Mutating a nanobody against a DUF6471 domain-containing protein

The target was a bacterial DUF6471 domain-containing protein, possibly just one domain of it: MYTILVSIRRYLHEEKNLFPFIRAELAKRNMTLEDLADSMKEMGIIKVSASSLSNKLNGHRNFLPDEMLVISKILDSDINLLFFNIEYTKRIQCS

The starting binder was this nanobody, numbered sequentially along the chain: QVQLVESGGGLVQAEGSLRLSCLVSGDFSSDSDMGWYRQAPGKQREFVARIYTSGKLDYADSVRGRFTISKDNSKKTLYLQMGSLQPEDTAVYYCRLLYGADYWGQGTQVTVSS

Co-folded model of the target and the binder:
């Protein structure tokens, strides 16, 4: 008999530091917002710029679903962690 | 349609070298984000090296200074030059391309014997 346990961890953030995990991944990779925008364009997000990304990271506009998916692939990271500050942990428990 | 085919893997002694190749076929941009990942038995796939759209290079700390990623756009080929190989580098190595979608090759086995 197998039990799948899913643990959820929600990380707090300050209002003026929205999306801390996106910012951390950019810093880790030494990526500018222009670099990210260029990569997003290659993935088919044609209306994106460094300034539009800055506005979204500062909470002045929302990320669109396609942008979230593409950014998660570019940053090689979980979409729930990047955009919702939530980490899911799966464990398989054999009893 | 984009397809990726890795080659150049094999068995090599510790401290040896290998060069992996990834031939990319189909319609894609030479500015595409490309990289190498690897998966050892019983472990999750992990990042090795990447060329971003900007041309900027990135490496996992475990391979920095030993591996070199490069590409030749005229041959549509991504390379990974692996030097100072250790048994811990034993894995299946995968090529990845981000262009319109997320593309992966089938992988090439690298085995480093002590």

Every structure and binding outcome here was predicted by computer, and none was measured.

Design 1. The predicted effect of mutating arginine 50 to glycine, in the binder's CDR2 loop, was severely detrimental. Arg50 had hydrogen-bonded to the backbone of the target's Ile74, despite sitting near the like charge of target Arg29. Glycine has no side chain to make that bond, and no reliable bound structure emerged. The starting design remained the current lead.

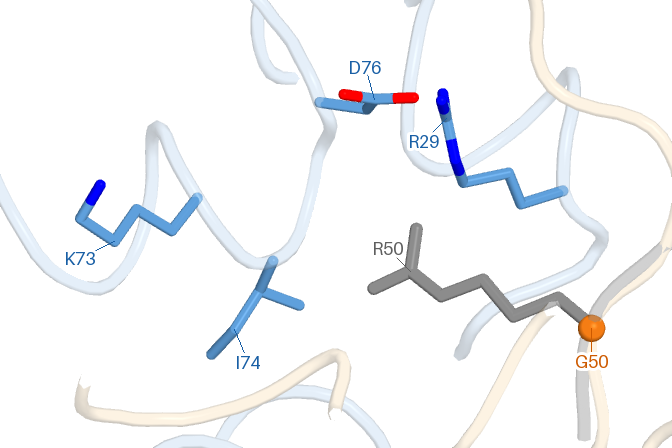
Arginine 50 (gray) to glycine (orange), overlaid on the earlier pose, with target Arg29, Lys73, Ile74 and Asp76 in blue. Dashes in these pictures mark polar contacts in a single prediction; the description keeps to bonds found in a majority of the models.

Design 2. Carrying arginine 50 to methionine, the binder was predicted to bind far worse than the current lead. Methionine is long and flexible like arginine, but lacks its charge and hydrogen-bond donors. The complex again could not be modelled with confidence, suggesting that length alone could not replace the bond to target Ile74.

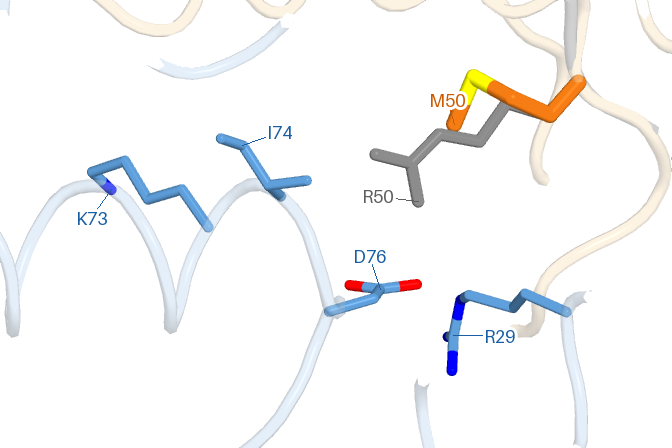
Arginine 50 to methionine, overlaid on the earlier pose, with target Arg29, Lys73, Ile74 and Asp76.

Design 3. Were the binder to take on glycine 100 to leucine, in CDR3, the expected result would be an improvement in binding. Both residues made the same backbone-to-backbone hydrogen bond with target Glu42, so their contacts did not explain the gain. Leucine is less flexible than glycine and may have steadied the loop. This design became the current lead.

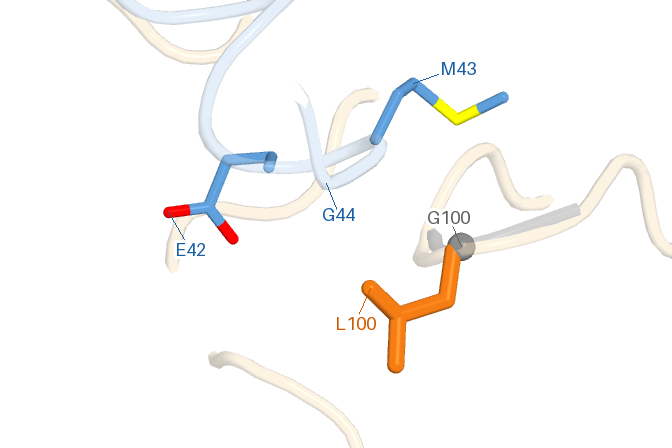
Glycine 100 to leucine, with target Glu42, Met43 and Gly44.

Design 4. With tyrosine 52 to leucine in CDR2, predicted affinity decreased relative to the current lead. Tyr52 had hydrogen-bonded to target Arg29 and rested against both Arg29 and Met31, whereas leucine kept only the Met31 contact. The binder's Lys56 and Asp58 picked up packing against target Asp35 and Arg29, respectively. However, target Asp76 lost its hydrogen bond from binder Tyr37 and a salt bridge that Arg50 made in the current lead. Tyrosine's ring and hydroxyl probably helped seat the wider interface.

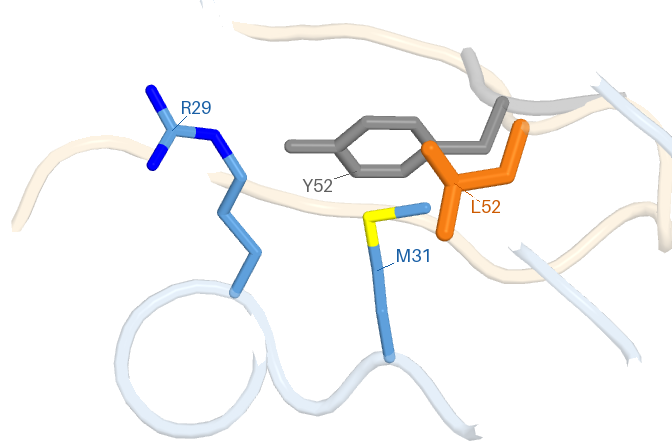
Tyrosine 52 to leucine, with target Arg29 and Met31.

Design 5. According to the prediction, tyrosine 52 to histidine made the binder much worse at holding the target. No dependable binding arrangement was found. Histidine is aromatic and can form hydrogen bonds, but it is shorter and more polar, so it may have been unable to span target Arg29 and Met31 as tyrosine did.

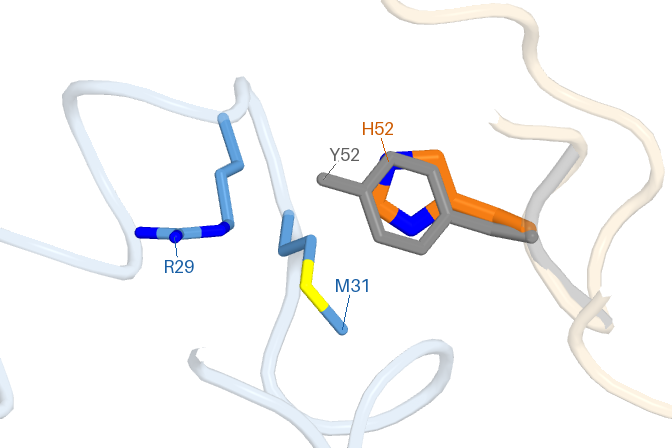
Tyrosine 52 to histidine, overlaid on the earlier pose, with target Arg29 and Met31.

Design 6. Following arginine 96 to tyrosine, in CDR3, the complex was predicted to be far less stable. Arg96 had formed a salt bridge with Asp76, on a target loop, and a neutral tyrosine cannot supply that charge pairing. Its loss was the likely cause, although the modelled complex was too uncertain to show new contacts.

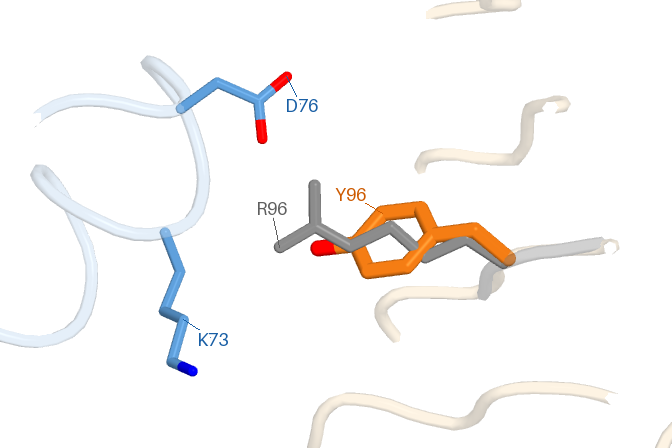
Arginine 96 to tyrosine, overlaid on the earlier pose, with target Lys73 and Asp76.

Design 7. The computed effect of leucine 98 to phenylalanine, also in CDR3, was strongly detrimental. In the current lead, Leu98 nestled against the target's helical residues Met43, Lys73 and Ile74. Phenylalanine is also hydrophobic, but its larger, rigid ring may not have fitted among them. The prediction gave no trustworthy placement for this binder.

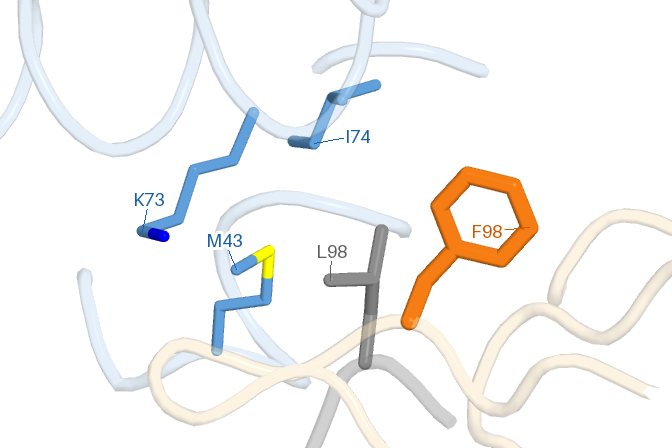
Leucine 98 to phenylalanine, with target Met43, Lys73 and Ile74.

Design 8. Carrying tyrosine 52 to aspartate, the binder was expected to bind much worse than the current lead. A negative charge could in principle pair with target Arg29, but no convincing complex formed. Aspartate is short and offers little nonpolar surface for target Met31. Together with leucine and histidine, it suggested that this position needed both reach and packing.

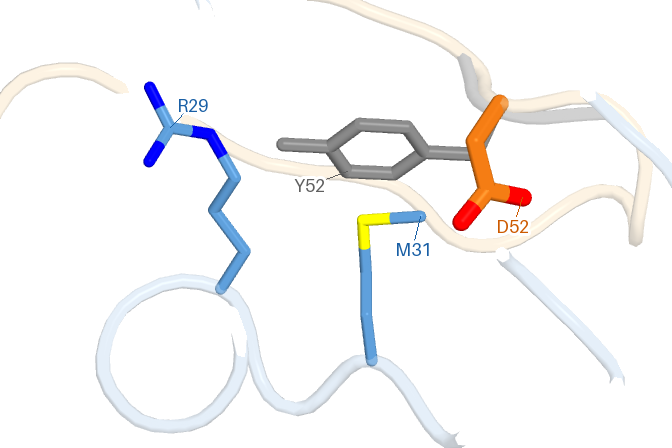
Tyrosine 52 to aspartate, overlaid on the earlier pose, with target Arg29 and Met31.

Design 9. Were the binder to take on serine 54 to leucine, in CDR2, the predicted result would be a loss of binding. Serine had only grazed target Asp35, and leucine only grazed Asp38. Such faint contacts explained little, though a greasy side chain was plausibly a poor neighbor for this acidic stretch of helix.

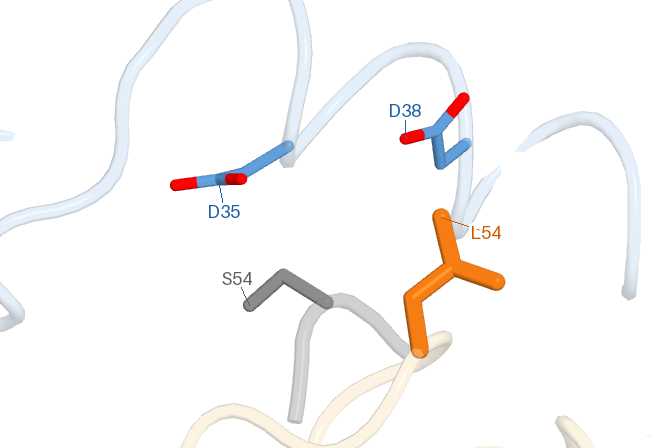
Serine 54 to leucine, with target Asp35 and Asp38.

Design 10. With alanine 101 to glutamine in CDR3, computed affinity roughly matched the current lead. Both side chains merely brushed target Met43, so the longer, polar glutamine found no new partner. The binder's Leu98 lost its contact with target Ile74 at no evident cost. Ala101 was kept.

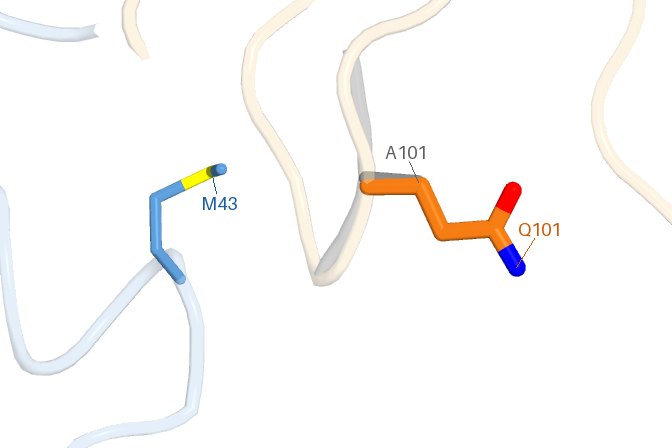
Alanine 101 to glutamine, with target Met43.

Design 11. According to the prediction, serine 54 to arginine made the binder about as good at holding the target as before. Where serine had scarcely reached target Asp35, arginine lay against Asp35 and Asp38 and formed salt bridges with them. It suited the acidic surface better than leucine had, but the cost of shedding water and ordering a long side chain may have cancelled the benefit. Ser54 stayed.

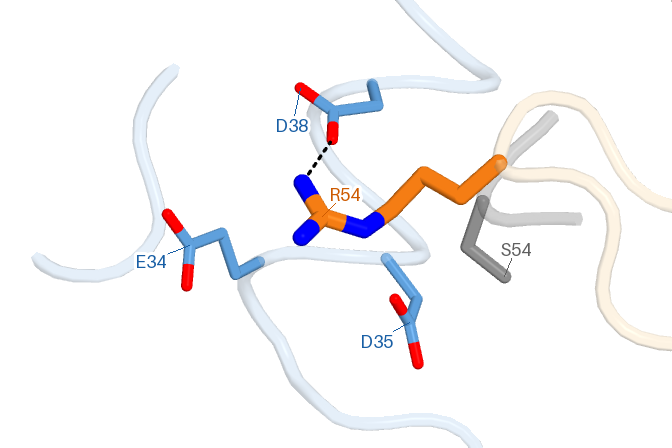
Serine 54 to arginine, with target Glu34, Asp35 and Asp38.

Design 12. Following serine 29 to alanine, in the binder's CDR1, the modelled complex was much less stable. Serine's hydroxyl had hydrogen-bonded to target Glu42, while alanine made only glancing contact. The two residues differ only by that hydroxyl, which pointed to the hydrogen bond as an important anchor.

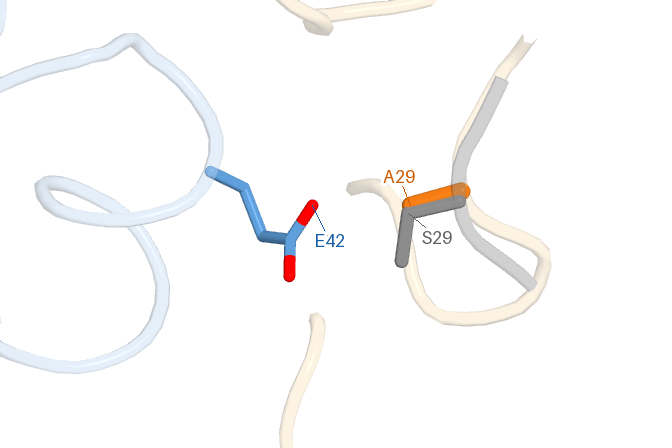
Serine 29 to alanine, with target Glu42.

Design 13. The predicted effect of leucine 100 to tyrosine was detrimental. Tyrosine kept the backbone bond to target Glu42 and added packing against Met43 and Gly44, while binder Lys56 gained contact with target Asp35. But the binder's Arg50 lost its salt bridge to Asp76, Leu98 its contact with Ile74, and Asp102 its packing against Lys73. The ring may have been too bulky to let the binder settle as before.

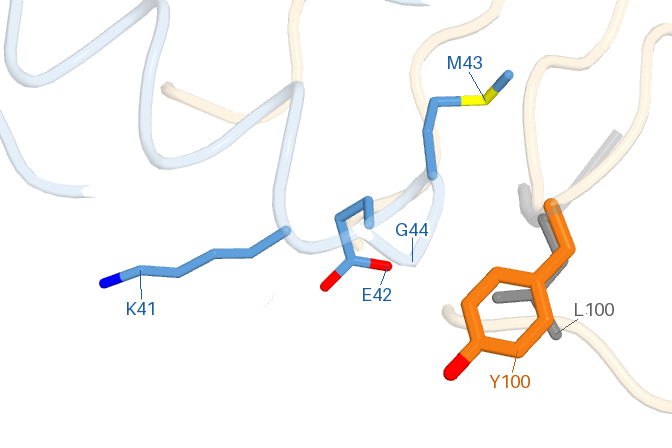
Leucine 100 to tyrosine, with target Lys41, Glu42, Met43 and Gly44.

Design 14. Carrying leucine 100 to phenylalanine, the binder was predicted to bind far worse than the current lead. Like tyrosine, phenylalanine kept the bond to target Glu42, pressed against Met43 and Gly44, and came with new packing between binder Lys56 and target Asp35. No contacts were lost, leaving the large drop unexplained. Aromatic rings appeared unwelcome here, despite the extra surface they touched.

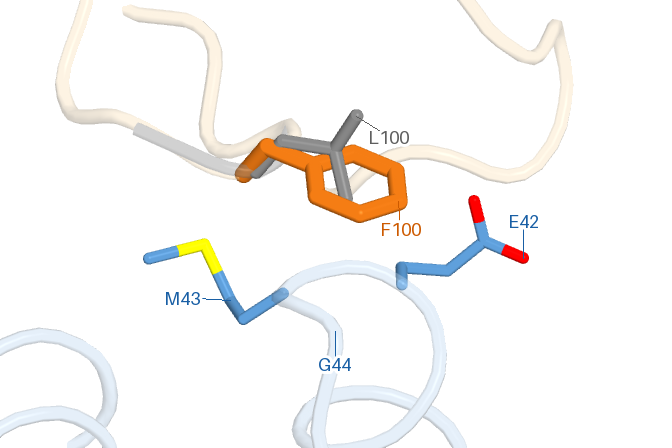
Leucine 100 to phenylalanine, with target Glu42, Met43 and Gly44.

Design 15. Were the binder to take on arginine 50 to valine, the expected result would be a large loss of binding. In the current lead, Arg50 both bonded to the backbone of target Ile74 and paired with Asp76. Short, nonpolar valine can do neither, which probably explained why no credible complex was obtained.

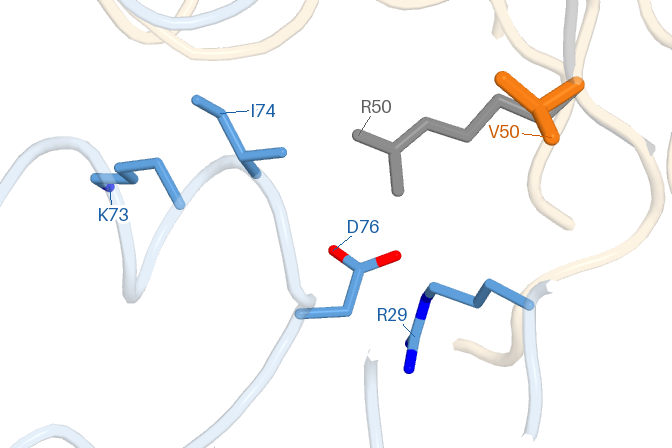
Arginine 50 to valine, overlaid on the earlier pose, with target Arg29, Lys73, Ile74 and Asp76.

Design 16. With aspartate 31 to asparagine in CDR1, predicted affinity increased relative to the current lead. The binder's Asp31 had held a negative charge close to target Glu42. Asparagine, similar in size but neutral, touched Glu42 only lightly, so the gain likely came from relieving repulsion. Binder Leu98 again let go of target Ile74. This design, which also carried Leu100, became the current lead.

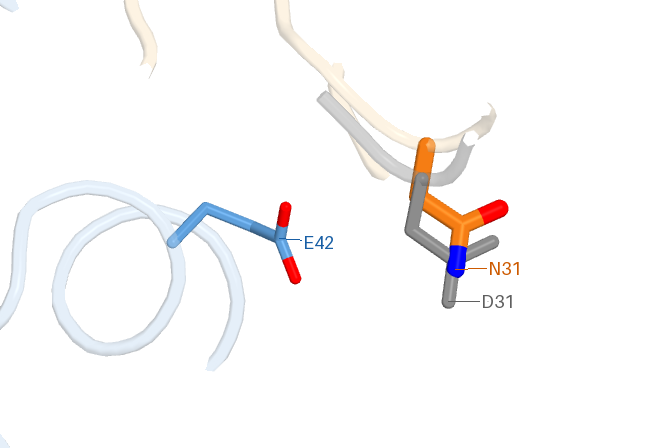
Aspartate 31 to asparagine, with target Glu42.

Design 17. According to the prediction, arginine 96 to tyrosine, now made alongside Asn31, left the binder far worse at holding the target. Arg96 had paired with target Asp76 despite the nearby positive Lys73, whereas tyrosine just skimmed Lys73. New hydrogen bonds ran from binder Asp33 to target Ser39, and from Arg50 and Tyr52 to the backbones of target Lys73 and Ile74, respectively. Arg50 also moved clear of target Arg29. These changes apparently could not offset the missing salt bridge and the packing lost by binder Thr53 against Ser39 and Asp102 against Lys73.

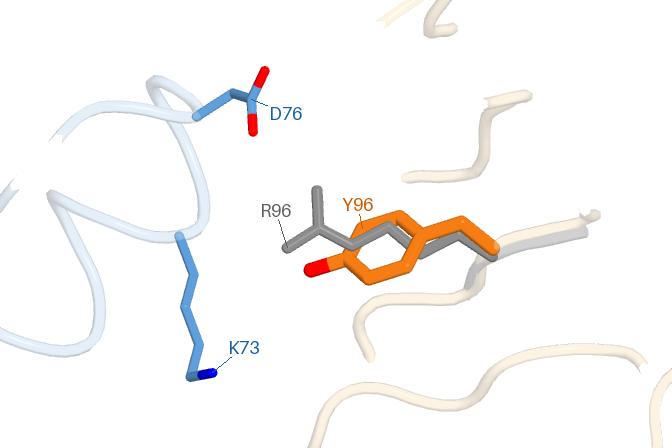
Arginine 96 to tyrosine, with target Lys73 and Asp76.

Design 18. Following tyrosine 99 to phenylalanine, in CDR3, the complex was computed to be much less stable. Either ring made only slight contact with target Glu42 and Met43, and binder Asp33 even gained a hydrogen bond to target Ser39. The contacts did not account for the result, though the missing hydroxyl may have supported the loop's shape.

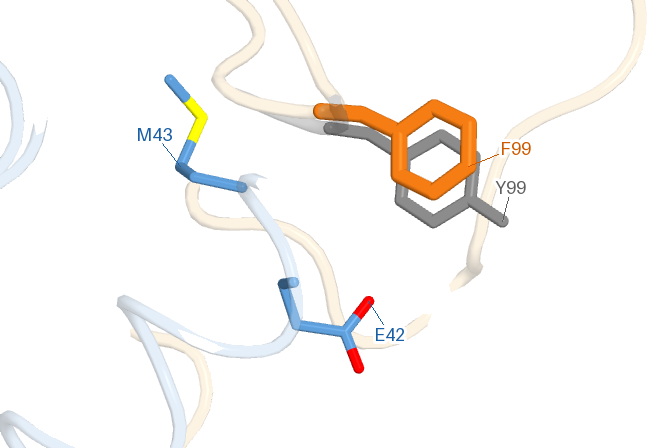
Tyrosine 99 to phenylalanine, with target Glu42 and Met43.

Design 19. The predicted effect of arginine 50 to tyrosine was highly detrimental, and the binder could not be confidently placed on the target. Tyrosine can donate a hydrogen bond, but has no positive charge for target Asp76. As with glycine, methionine and valine, removing the repulsion with target Arg29 seemed a poor trade for arginine's bonds to Ile74 and Asp76.

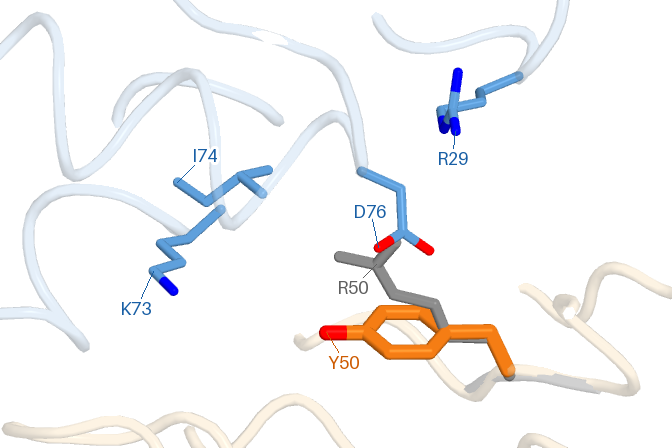
Arginine 50 to tyrosine, overlaid on the earlier pose, with target Arg29, Lys73, Ile74 and Asp76.

The best overall was design 16, combining glycine 100 to leucine with aspartate 31 to asparagine. It was predicted to bind far better than the starting nanobody, although its modelled interface was only moderately confident.

Its sequence was: QVQLVESGGGLVQAEGSLRLSCLVSGDFSSNSDMGWYRQAPGKQREFVARIYTSGKLDYADSVRGRFTISKDNSKKTLYLQMGSLQPEDTAVYYCRLLYLADYWGQGTQVTVSS

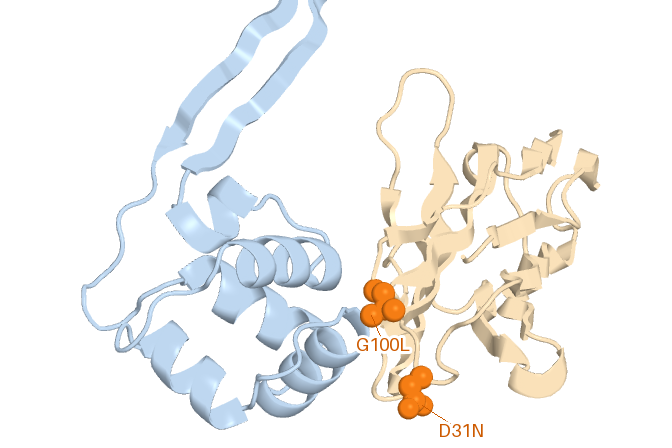
The final complex, with the target in pale blue, the binder in pale orange and the side chains that differ from the start as orange spheres.

For this target, the predictions favored arginines at binder positions 50 and 96, both pairing with target Asp76 and the former also bonding to the Ile74 backbone. Near target Glu42, they favored a serine hydroxyl at binder position 29, neutral asparagine at 31 and leucine at 100, whose backbone made the bond. They also preferred tyrosine at 52 against target Arg29, leucine at 98 against Met43 and Lys73, and, for unclear reasons, tyrosine at 99.

Other binder residues supported the modelled interface but were never mutated. Tyr37 hydrogen-bonded to target Asp76, Thr53 sat against Asp38, Ser39 and Glu42, Lys56 engaged Asn30 and Asp35, and Asp102 paired with Lys73.

The predictions argued against neutral replacements for either arginine, a negative charge beside target Glu42, smaller side chains at binder position 52, aromatic rings at 98 or 100, and leucine at 54. Arginine at 54 and glutamine at 101 were tolerated without gain. Overall, they favored keeping the polar anchors and easing the repulsion with target Glu42 over simply adding contacts.